A binding site made of loops poses an awkward chemical problem. On this acetyltransferase from Paracoccaceae, the loops offered proline rings, exposed backbone and scattered hydrophobic groups beside the flexible, positive side chains of arginine and lysine. A nanobody had to cover the greasy parts without leaving polar groups short of partners. Every structure and effect described here was computed, and none came from a binding experiment.

The target sequence was: MLRLFRAKIGRQVHIYPTVRITIPWNLKIGEFAAVGDRAILYALGTITIGARATVSQGAHICAGTHDLTDPARPLLKPPILIGEDAWVCADAFVGPGVTIGAGAILGARGVTMRDLPPGTRAAGNPARIIKGKQK

The starting nanobody, numbered sequentially rather than by an antibody convention, was: QVQLVESGGGLVQPGGSLRLSCAASGFTFRKRPMNWYRQVPGQGLEWVTSILSSGSTYYADSVKGRFTVSRDNPKSTVSLQMNSLKPEDTGVYYCMALGLTPDFPDHWGQGTQVTVSS

In silico complex, binder last:
């Protein structure tokens, strides 16, 4: 289905049929990536999902906003990149223009409007790097 | 029994260098992304650098060009070479191994103090 709308989908990608996609030709999804049940790919701007990345159930990848400093409130379409091997956990939100670094983890229900460094974990709203107690 | 032990911290003058080391045991080191964070007095925890299991490295803008991270998988160590140190680099530096599941949680070291002062 998505390839008929010129989405660029790699080999062995798994996308649940309940995923909502705004503009399919703005999607690039790398091989072995997975997009979970009821995820939202709000692709006004481009959404790139890297190889082997996981966008879990209910996650919202939001590549669109408005410029509030302009009285006309024009639509802005900053692209989102989900890096290779990254994991956007269940019900998380990734804001416009954000890069989730390679191998990074955005925890369940996490909300980030800023880039996450590769290989790191962030959680909460707003998402922060959390140093847990060692036990 | 997972352990991450940082070493190599100390007091240096601005412009000086330090080399931190993080020795890991009790888990499969080669598969884990490894990170350095620092706790700056009066501020929150700040990401410094990551080295992925592939060997790829990434740096915060504030340290890029001055710090170099490396890993030695046979010895289960991560090293951080810190050059051209500045007073704003002062803090407690923590080594962290990224976890992917409840059975393999994030592991943090106890930290090593770096003080950059004239």
């Amino acid at each position: 289905m998505l390839r008929l709308f010129r989405a660029k989908i790699g080999r062995q990608v798994h996308i649940y049929p309940t995923v909502r996609i705004t503009i399919p030709w703005n999607l690039k999804i790398g091989e072995f990536a997975a997009v979970g049940d009821r995820a939202i790919l709000y692709a006004l701007g481009t959404i790139t999902i890297g190889a082997r990345a996981t966008v879990s159930q209910g996650a919202h990848i939001c590549a669109g906003t408005h410029d509030l400093t302009d009285p006309a409130r024009p639509l802005l379409k900053p692209p989102i990149l989900i890096g290779e091997d990254a994991w956007v956990c269940a019900d998380a939100f990734v804001g416009p223009g954000v890069t989730i670094g390679a191998g990074a983890i955005l925890g369940a229900r996490g909300v980030t409007m800023r880039d996450l460094p590769p290989g790191t974990r962030a959680a909460g709203n707003p998402a922060r790097i959390i140093k847990g107690k060692q036990k | 029994q997972v352990q991450l032990v940082e070493s190599g911290g100390g007091l240096v003058q601005p412009g000086g260098s330090l080399r931190l080391s993080c020795a890991a045991s009790g888990f499969t080191f080669r598969k884990r992304p490894m990170n350095w964070y620092r706790q700056v007095p009066g501020q929150g925890l700040e990401w410094v650098t990551s080295i992925l299991s592939s060997g790829s490295t990434y740096y915060a803008d504030s340290v890029k060009g001055r710090f170099t991270v490396s890993r030695d998988n046979p010895k289960s160590t991560v090293s951080l070479q810190m050059n051209s140190l500045k007073p704003e680099d002062t803090g407690v530096y923590y080594c962290m191994a990224l976890g992917l599941t409840p059975d393999f949680p994030d592991h943090w070291g106890q930290g090593t103090q770096v003080t950059v002062s004239s």

In the starting model, binder W47 lay against target P117, P118 and T120, while binder Y37, L45, Y94 and W108 covered the stretch around target I129 and K131. Between these framework contacts, the CDR loops met the target segment from P118 to R121. Each round altered the incumbent, the best design so far, and was judged against it.

The first round made L52Y in the binder's CDR2, where the leucine only grazed target A102, P118 and G119. The substitution was predicted to destabilize the complex severely. No reliable pose emerged, perhaps because a large, rigid ring could not fit where leucine had just reached the surface.

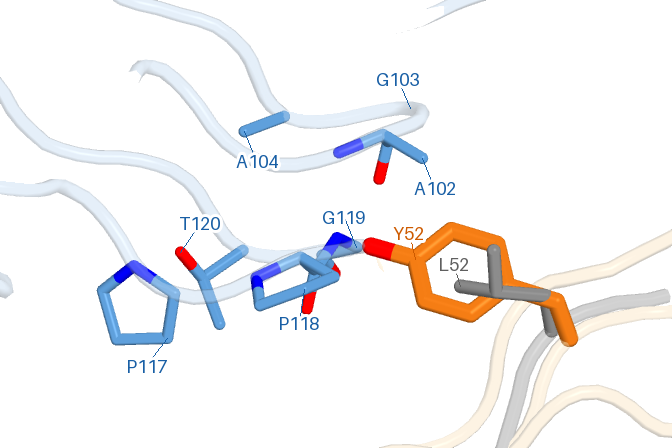
Binder L52Y near target A102, P118 and G119, with the old side chain gray, the new one orange and target residues blue. In every panel, a dashed line is a polar contact in that particular model; the text goes by what most predictions agree on, which may be fewer bonds.

Round two tried D106L in CDR3, replacing an aspartate that lay against target R121 and formed a salt bridge with it. The variant scored far below the incumbent and had no convincing placement. Leucine is similar in size but uncharged, so the loss probably came from depriving the arginine of its negative partner.

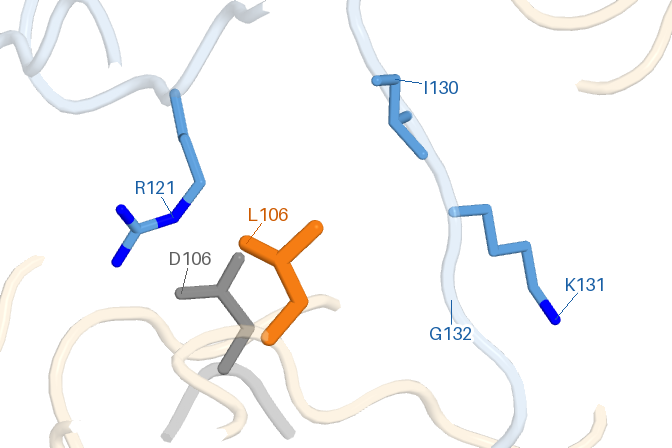
Binder D106L beside target R121, I130 and K131.

Next came P33Q in CDR1, where the proline made glancing contact with target G119. This was computed to be strongly unfavorable, leaving the binding geometry uncertain. Glycine lets a partner come close to the backbone, and glutamine may have been too long for such a close approach.

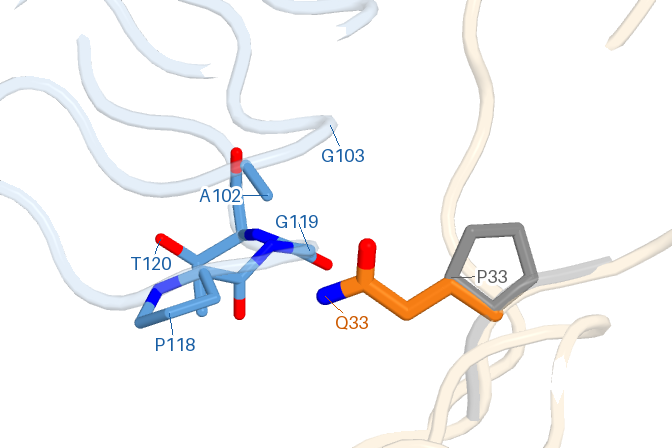
Binder P33Q near target P118, G119 and T120.

Round four introduced K31F, at a CDR1 lysine with no consistent contact with the target. Affinity was expected to fall sharply, and the nanobody could not be placed with confidence. The contacts did not explain this result.

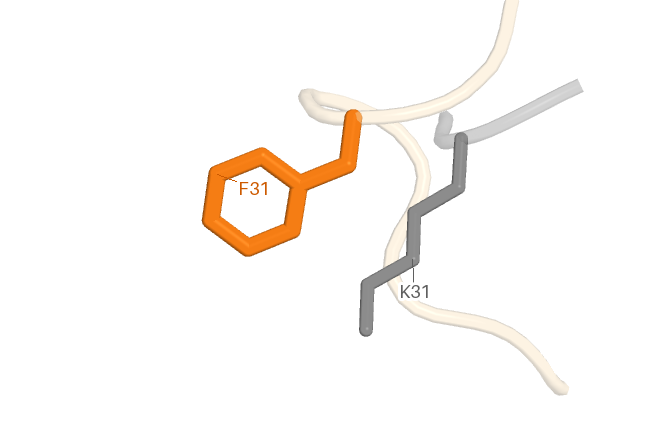
Binder K31F, with no target residue close enough to be drawn.

Round five paired S50A with Y58F in CDR2. The serine hydrogen-bonded to the backbone of target P118, and the tyrosine rested against the same proline. Together they were predicted to destabilize the complex greatly, and no dependable pose remained. Each substitution removed a hydroxyl. Losing the serine's hydrogen bond was a plausible cause, but the effects could not be separated.

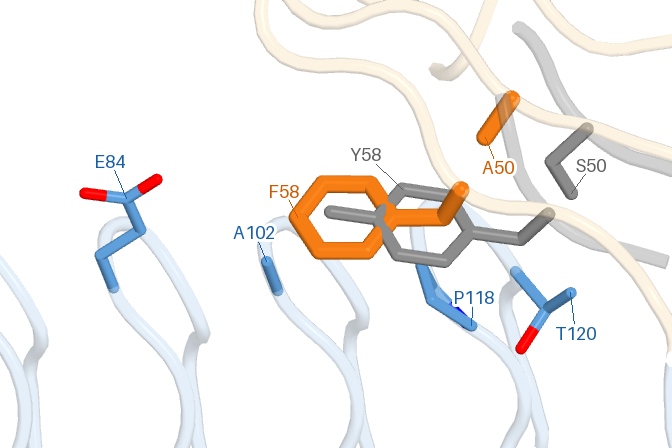
Binder S50A and Y58F near target A102, P118 and T120.

In round six, CDR3 received L100R and D106N. The leucine had brushed target W87, and the aspartate was the salt-bridge partner of target R121. The pair scored far below the incumbent, without a credible pose. Asparagine kept the aspartate's shape but not its charge, consistent with the D106L result, although the added arginine might itself have been repelled by target R121.

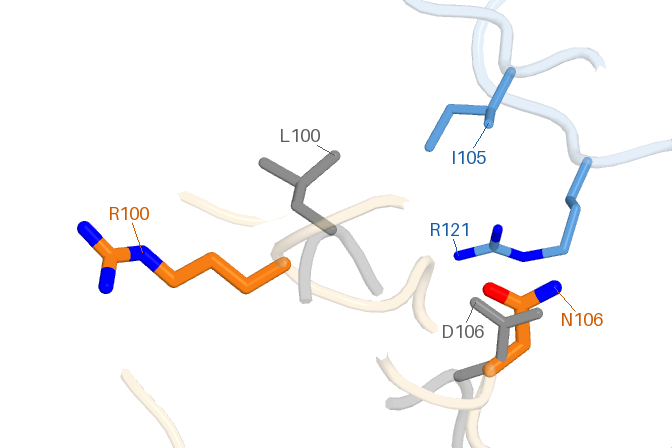
Binder L100R and D106N with target I105 and R121.

Round seven replaced prolines with P33A in CDR1 and P105D in CDR3. Binder P33 skimmed target G119, whereas P105 had no lasting target contact. The combination was predicted to stabilize the complex and became the incumbent. A33 still touched G119 only lightly, but D105 formed a salt bridge with target R121. That arginine also gained a backbone hydrogen bond with binder D103 and packing from binder F104. Extra negative charge and a freer CDR3 backbone may have helped the loop gather around it, though neither substitution was tested alone.

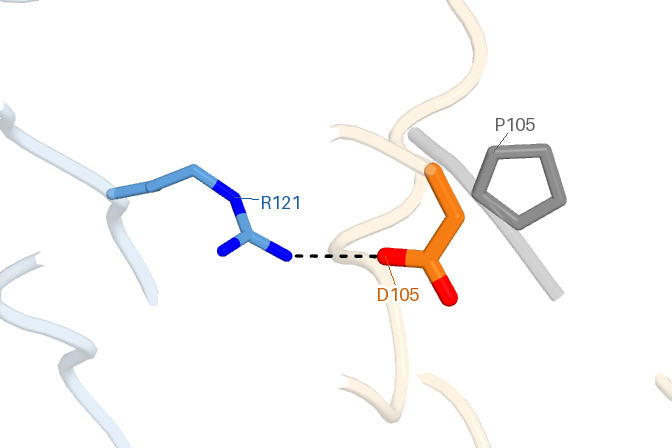
Binder P105D beside target R121.

On this background, round eight made N35D in CDR1, whose asparagine hydrogen-bonded to the backbone of target G119. The change was computed to be highly unfavorable and gave no trustworthy pose. An asparagine amide can donate a hydrogen bond to a backbone carbonyl, which a charged aspartate cannot do. The substitution may thus have broken the bond and buried an unpaired charge.

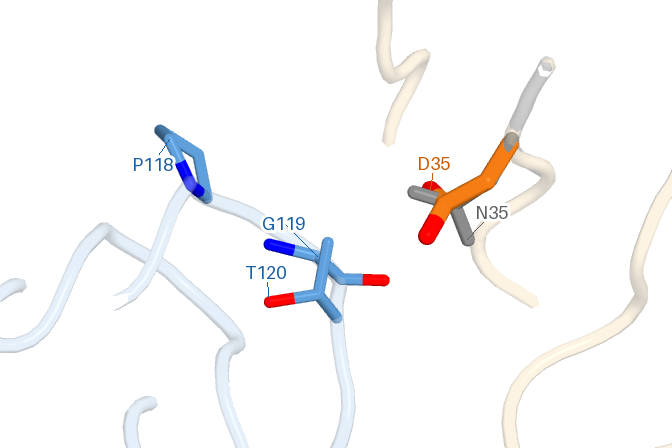
Binder N35D near target P118, G119 and T120.

Round nine combined G99R and D106R in CDR3. In the incumbent, the glycine lightly touched target I105 and R121, and the aspartate retained its salt bridge to R121. A large reduction in affinity was expected, and the modelled placement became unreliable. Added positive charge beside the target arginine probably caused repulsion, and replacing glycine could also have strained the loop.

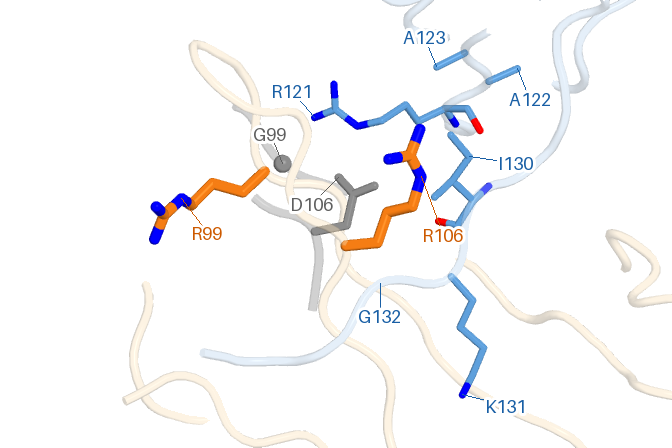
Binder G99R and D106R near target R121, I130 and K131.

Y58D and D105K followed in round ten. The CDR2 tyrosine now lay against target A102 and P118, while the CDR3 aspartate paired with target R121. This variant scored far below the incumbent and lacked a well-defined pose. It both removed an aromatic surface and reversed a charge near the arginine, and either could have been responsible.

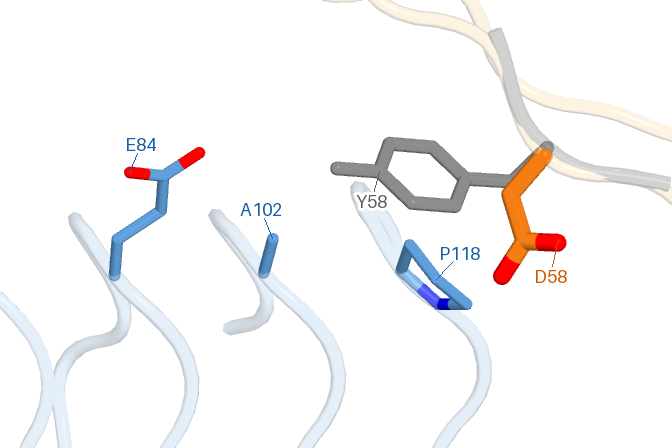
Binder Y58D near target E84, A102 and P118.

Round eleven altered neighboring CDR3 positions with L98S and G99Q. The leucine nestled against target I105, G119, T120 and R121, while the glycine just reached I105 and R121. The substitutions were predicted to destabilize the complex substantially, with no secure pose. Serine probably left a gap at the center of the interface, although glutamine might also have crowded the turn.

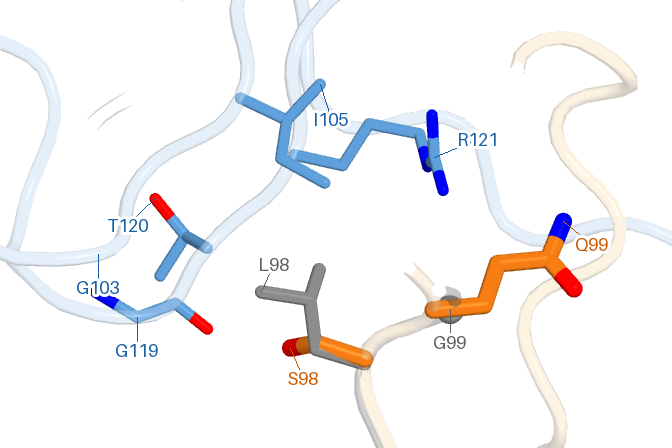
Binder L98S and G99Q among target I105, G119, T120 and R121.

In round twelve, A33S accompanied Y58M. The binder alanine grazed target G119, and the tyrosine covered target A102 and P118. The pair was computed to be very unfavorable, and the nanobody's position was unresolved. Flexible methionine may have been a poor replacement for a flat ring against proline, or the serine hydroxyl may have lacked a partner.

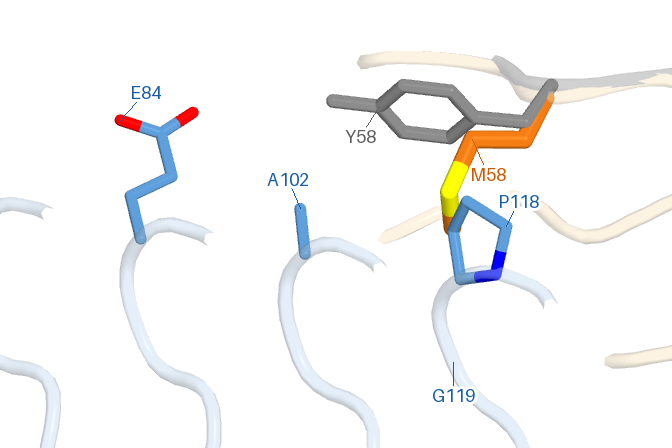
Binder Y58M near target A102, P118 and G119.

Round thirteen revisited L98S, this time with H107N, also in CDR3. The leucine occupied its patch between target I105 and G119 to R121, and the histidine made slight contact with target Q134. The result scored far below the incumbent, again without a reliable pose. L98S was shared with round eleven, which made lost hydrophobic packing the simpler explanation without clearing H107N.

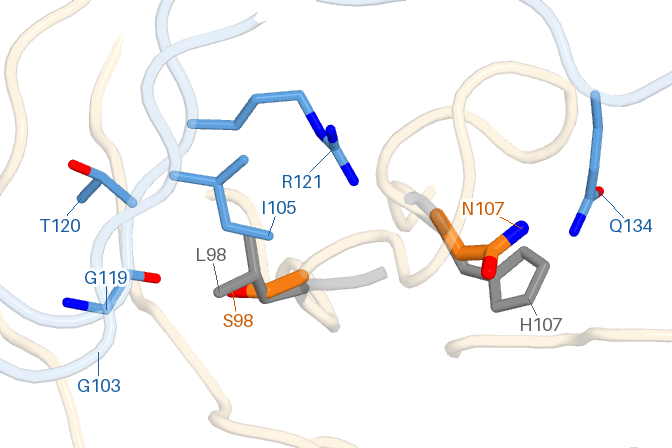
Binder L98S and H107N with target I105, T120, R121 and Q134.

Round fourteen brought Y58L together with F104W. The CDR2 tyrosine rested on target A102 and P118, and the CDR3 phenylalanine on target R121 and I130. These changes were expected to reduce affinity greatly and yielded no convincing arrangement. Leucine may have covered the proline poorly, or tryptophan may have been too bulky beside the arginine.

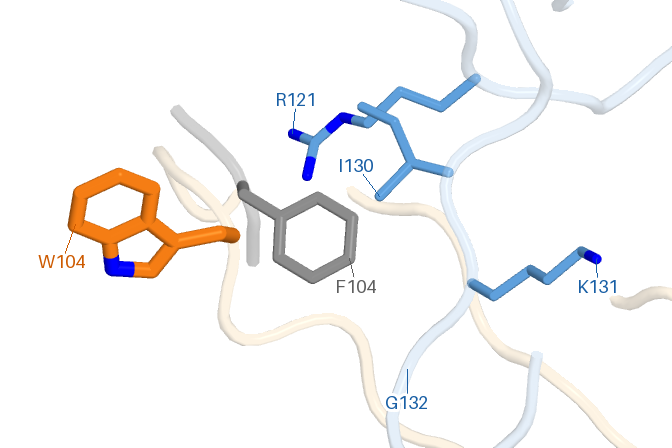
Binder F104W near target R121, I130 and K131.

Round fifteen tested Y58D with L100F, replacing the binder tyrosine on target A102 and P118 and the leucine at the edge of target W87. The pair was predicted to destabilize the complex strongly, and no pose could be trusted. Aspartate would have set a charge against a nonpolar patch. Every variant lacking Y58 had fared badly, which suggested that the tyrosine mattered, but each had carried another substitution.

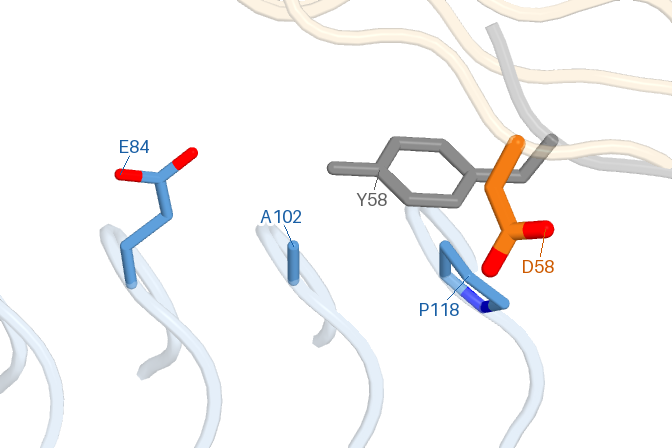
Binder Y58D with target E84, A102 and P118.

Round sixteen made L98Q alone, at the CDR3 leucine seated against target I105, G119, T120 and R121. It scored far below the incumbent and left the pose in doubt. Here the loss belonged to position 98. Since glutamine has comparable bulk, this result and the serine variants suggested that the spot needed a nonpolar side chain as well as filling.

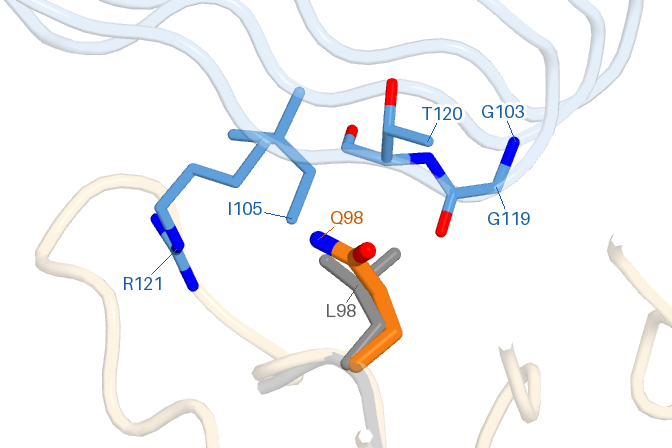
Binder L98Q among target I105, G119, T120 and R121.

Round seventeen made F104E in CDR3, where the phenylalanine lay against target R121 and I130. The substitution was expected to enhance affinity, and it was carried forward. E104 made a backbone hydrogen bond with target R121, binder P102 gained packing on target I105, and binder A33 settled onto target G119. Meanwhile, R121 lost its hydrogen bond with binder D103 and its salt bridge with binder D105. The glutamate formed no salt bridge itself, so the gain probably reflected a reseated loop, perhaps helped by general attraction to a positive surface.

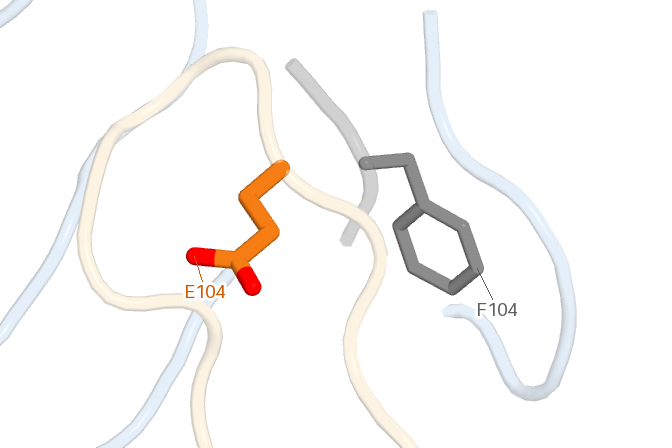
Binder F104E, with no target residue close enough to be drawn.

The best design overall therefore carried P33A, F104E and P105D. It scored far above the starting nanobody, and its interface was predicted with confidence.

Its sequence was: QVQLVESGGGLVQPGGSLRLSCAASGFTFRKRAMNWYRQVPGQGLEWVTSILSSGSTYYADSVKGRFTVSRDNPKSTVSLQMNSLKPEDTGVYYCMALGLTPDEDDHWGQGTQVTVSS

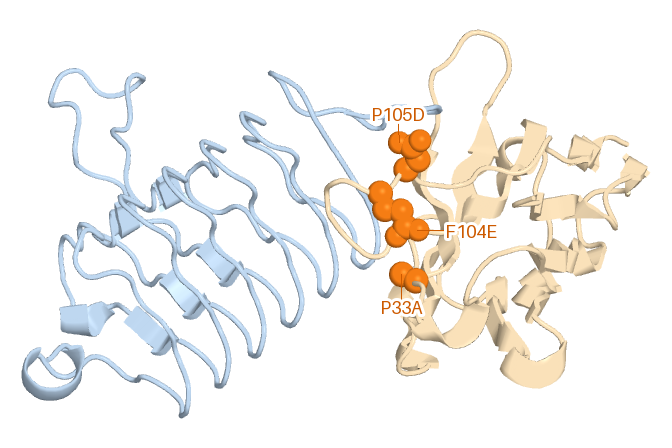
The final complex, with the target pale blue, the binder pale orange and side chains that differ from the start as orange spheres.

The predictions favored a binder organized around target R121 and the backbone just before it. Binder D106 supplied the lasting salt bridge, while T101, P102 and E104 made backbone hydrogen bonds with the arginine, and P102 also lay against target W87, C89 and I105. Beside them, position 98 called for a hydrophobic side chain such as leucine. Target G119 was best met by a neutral amide at binder position 35 and a small residue at 33, with alanine serving in the final design. Around target A102 and P118, the favored set was binder L52, the S50 hydroxyl and the Y58 ring, though evidence for the last two came only from paired changes. The framework contacts of binder Y37, L45, W47, Y94 and W108 persisted but were never tested.

The predictions argued against removing the charge at binder position 106, making 98 polar, charging 35, or placing glutamine at 33, tyrosine at 52 or phenylalanine at 31. Less conclusively, they also disfavored adding positive residues to CDR3. Acidic residues were favored selectively, at positions 104 and 105, in a loop that could fit itself around the target's arginine while the neighboring packing and backbone hydrogen bonds stayed intact.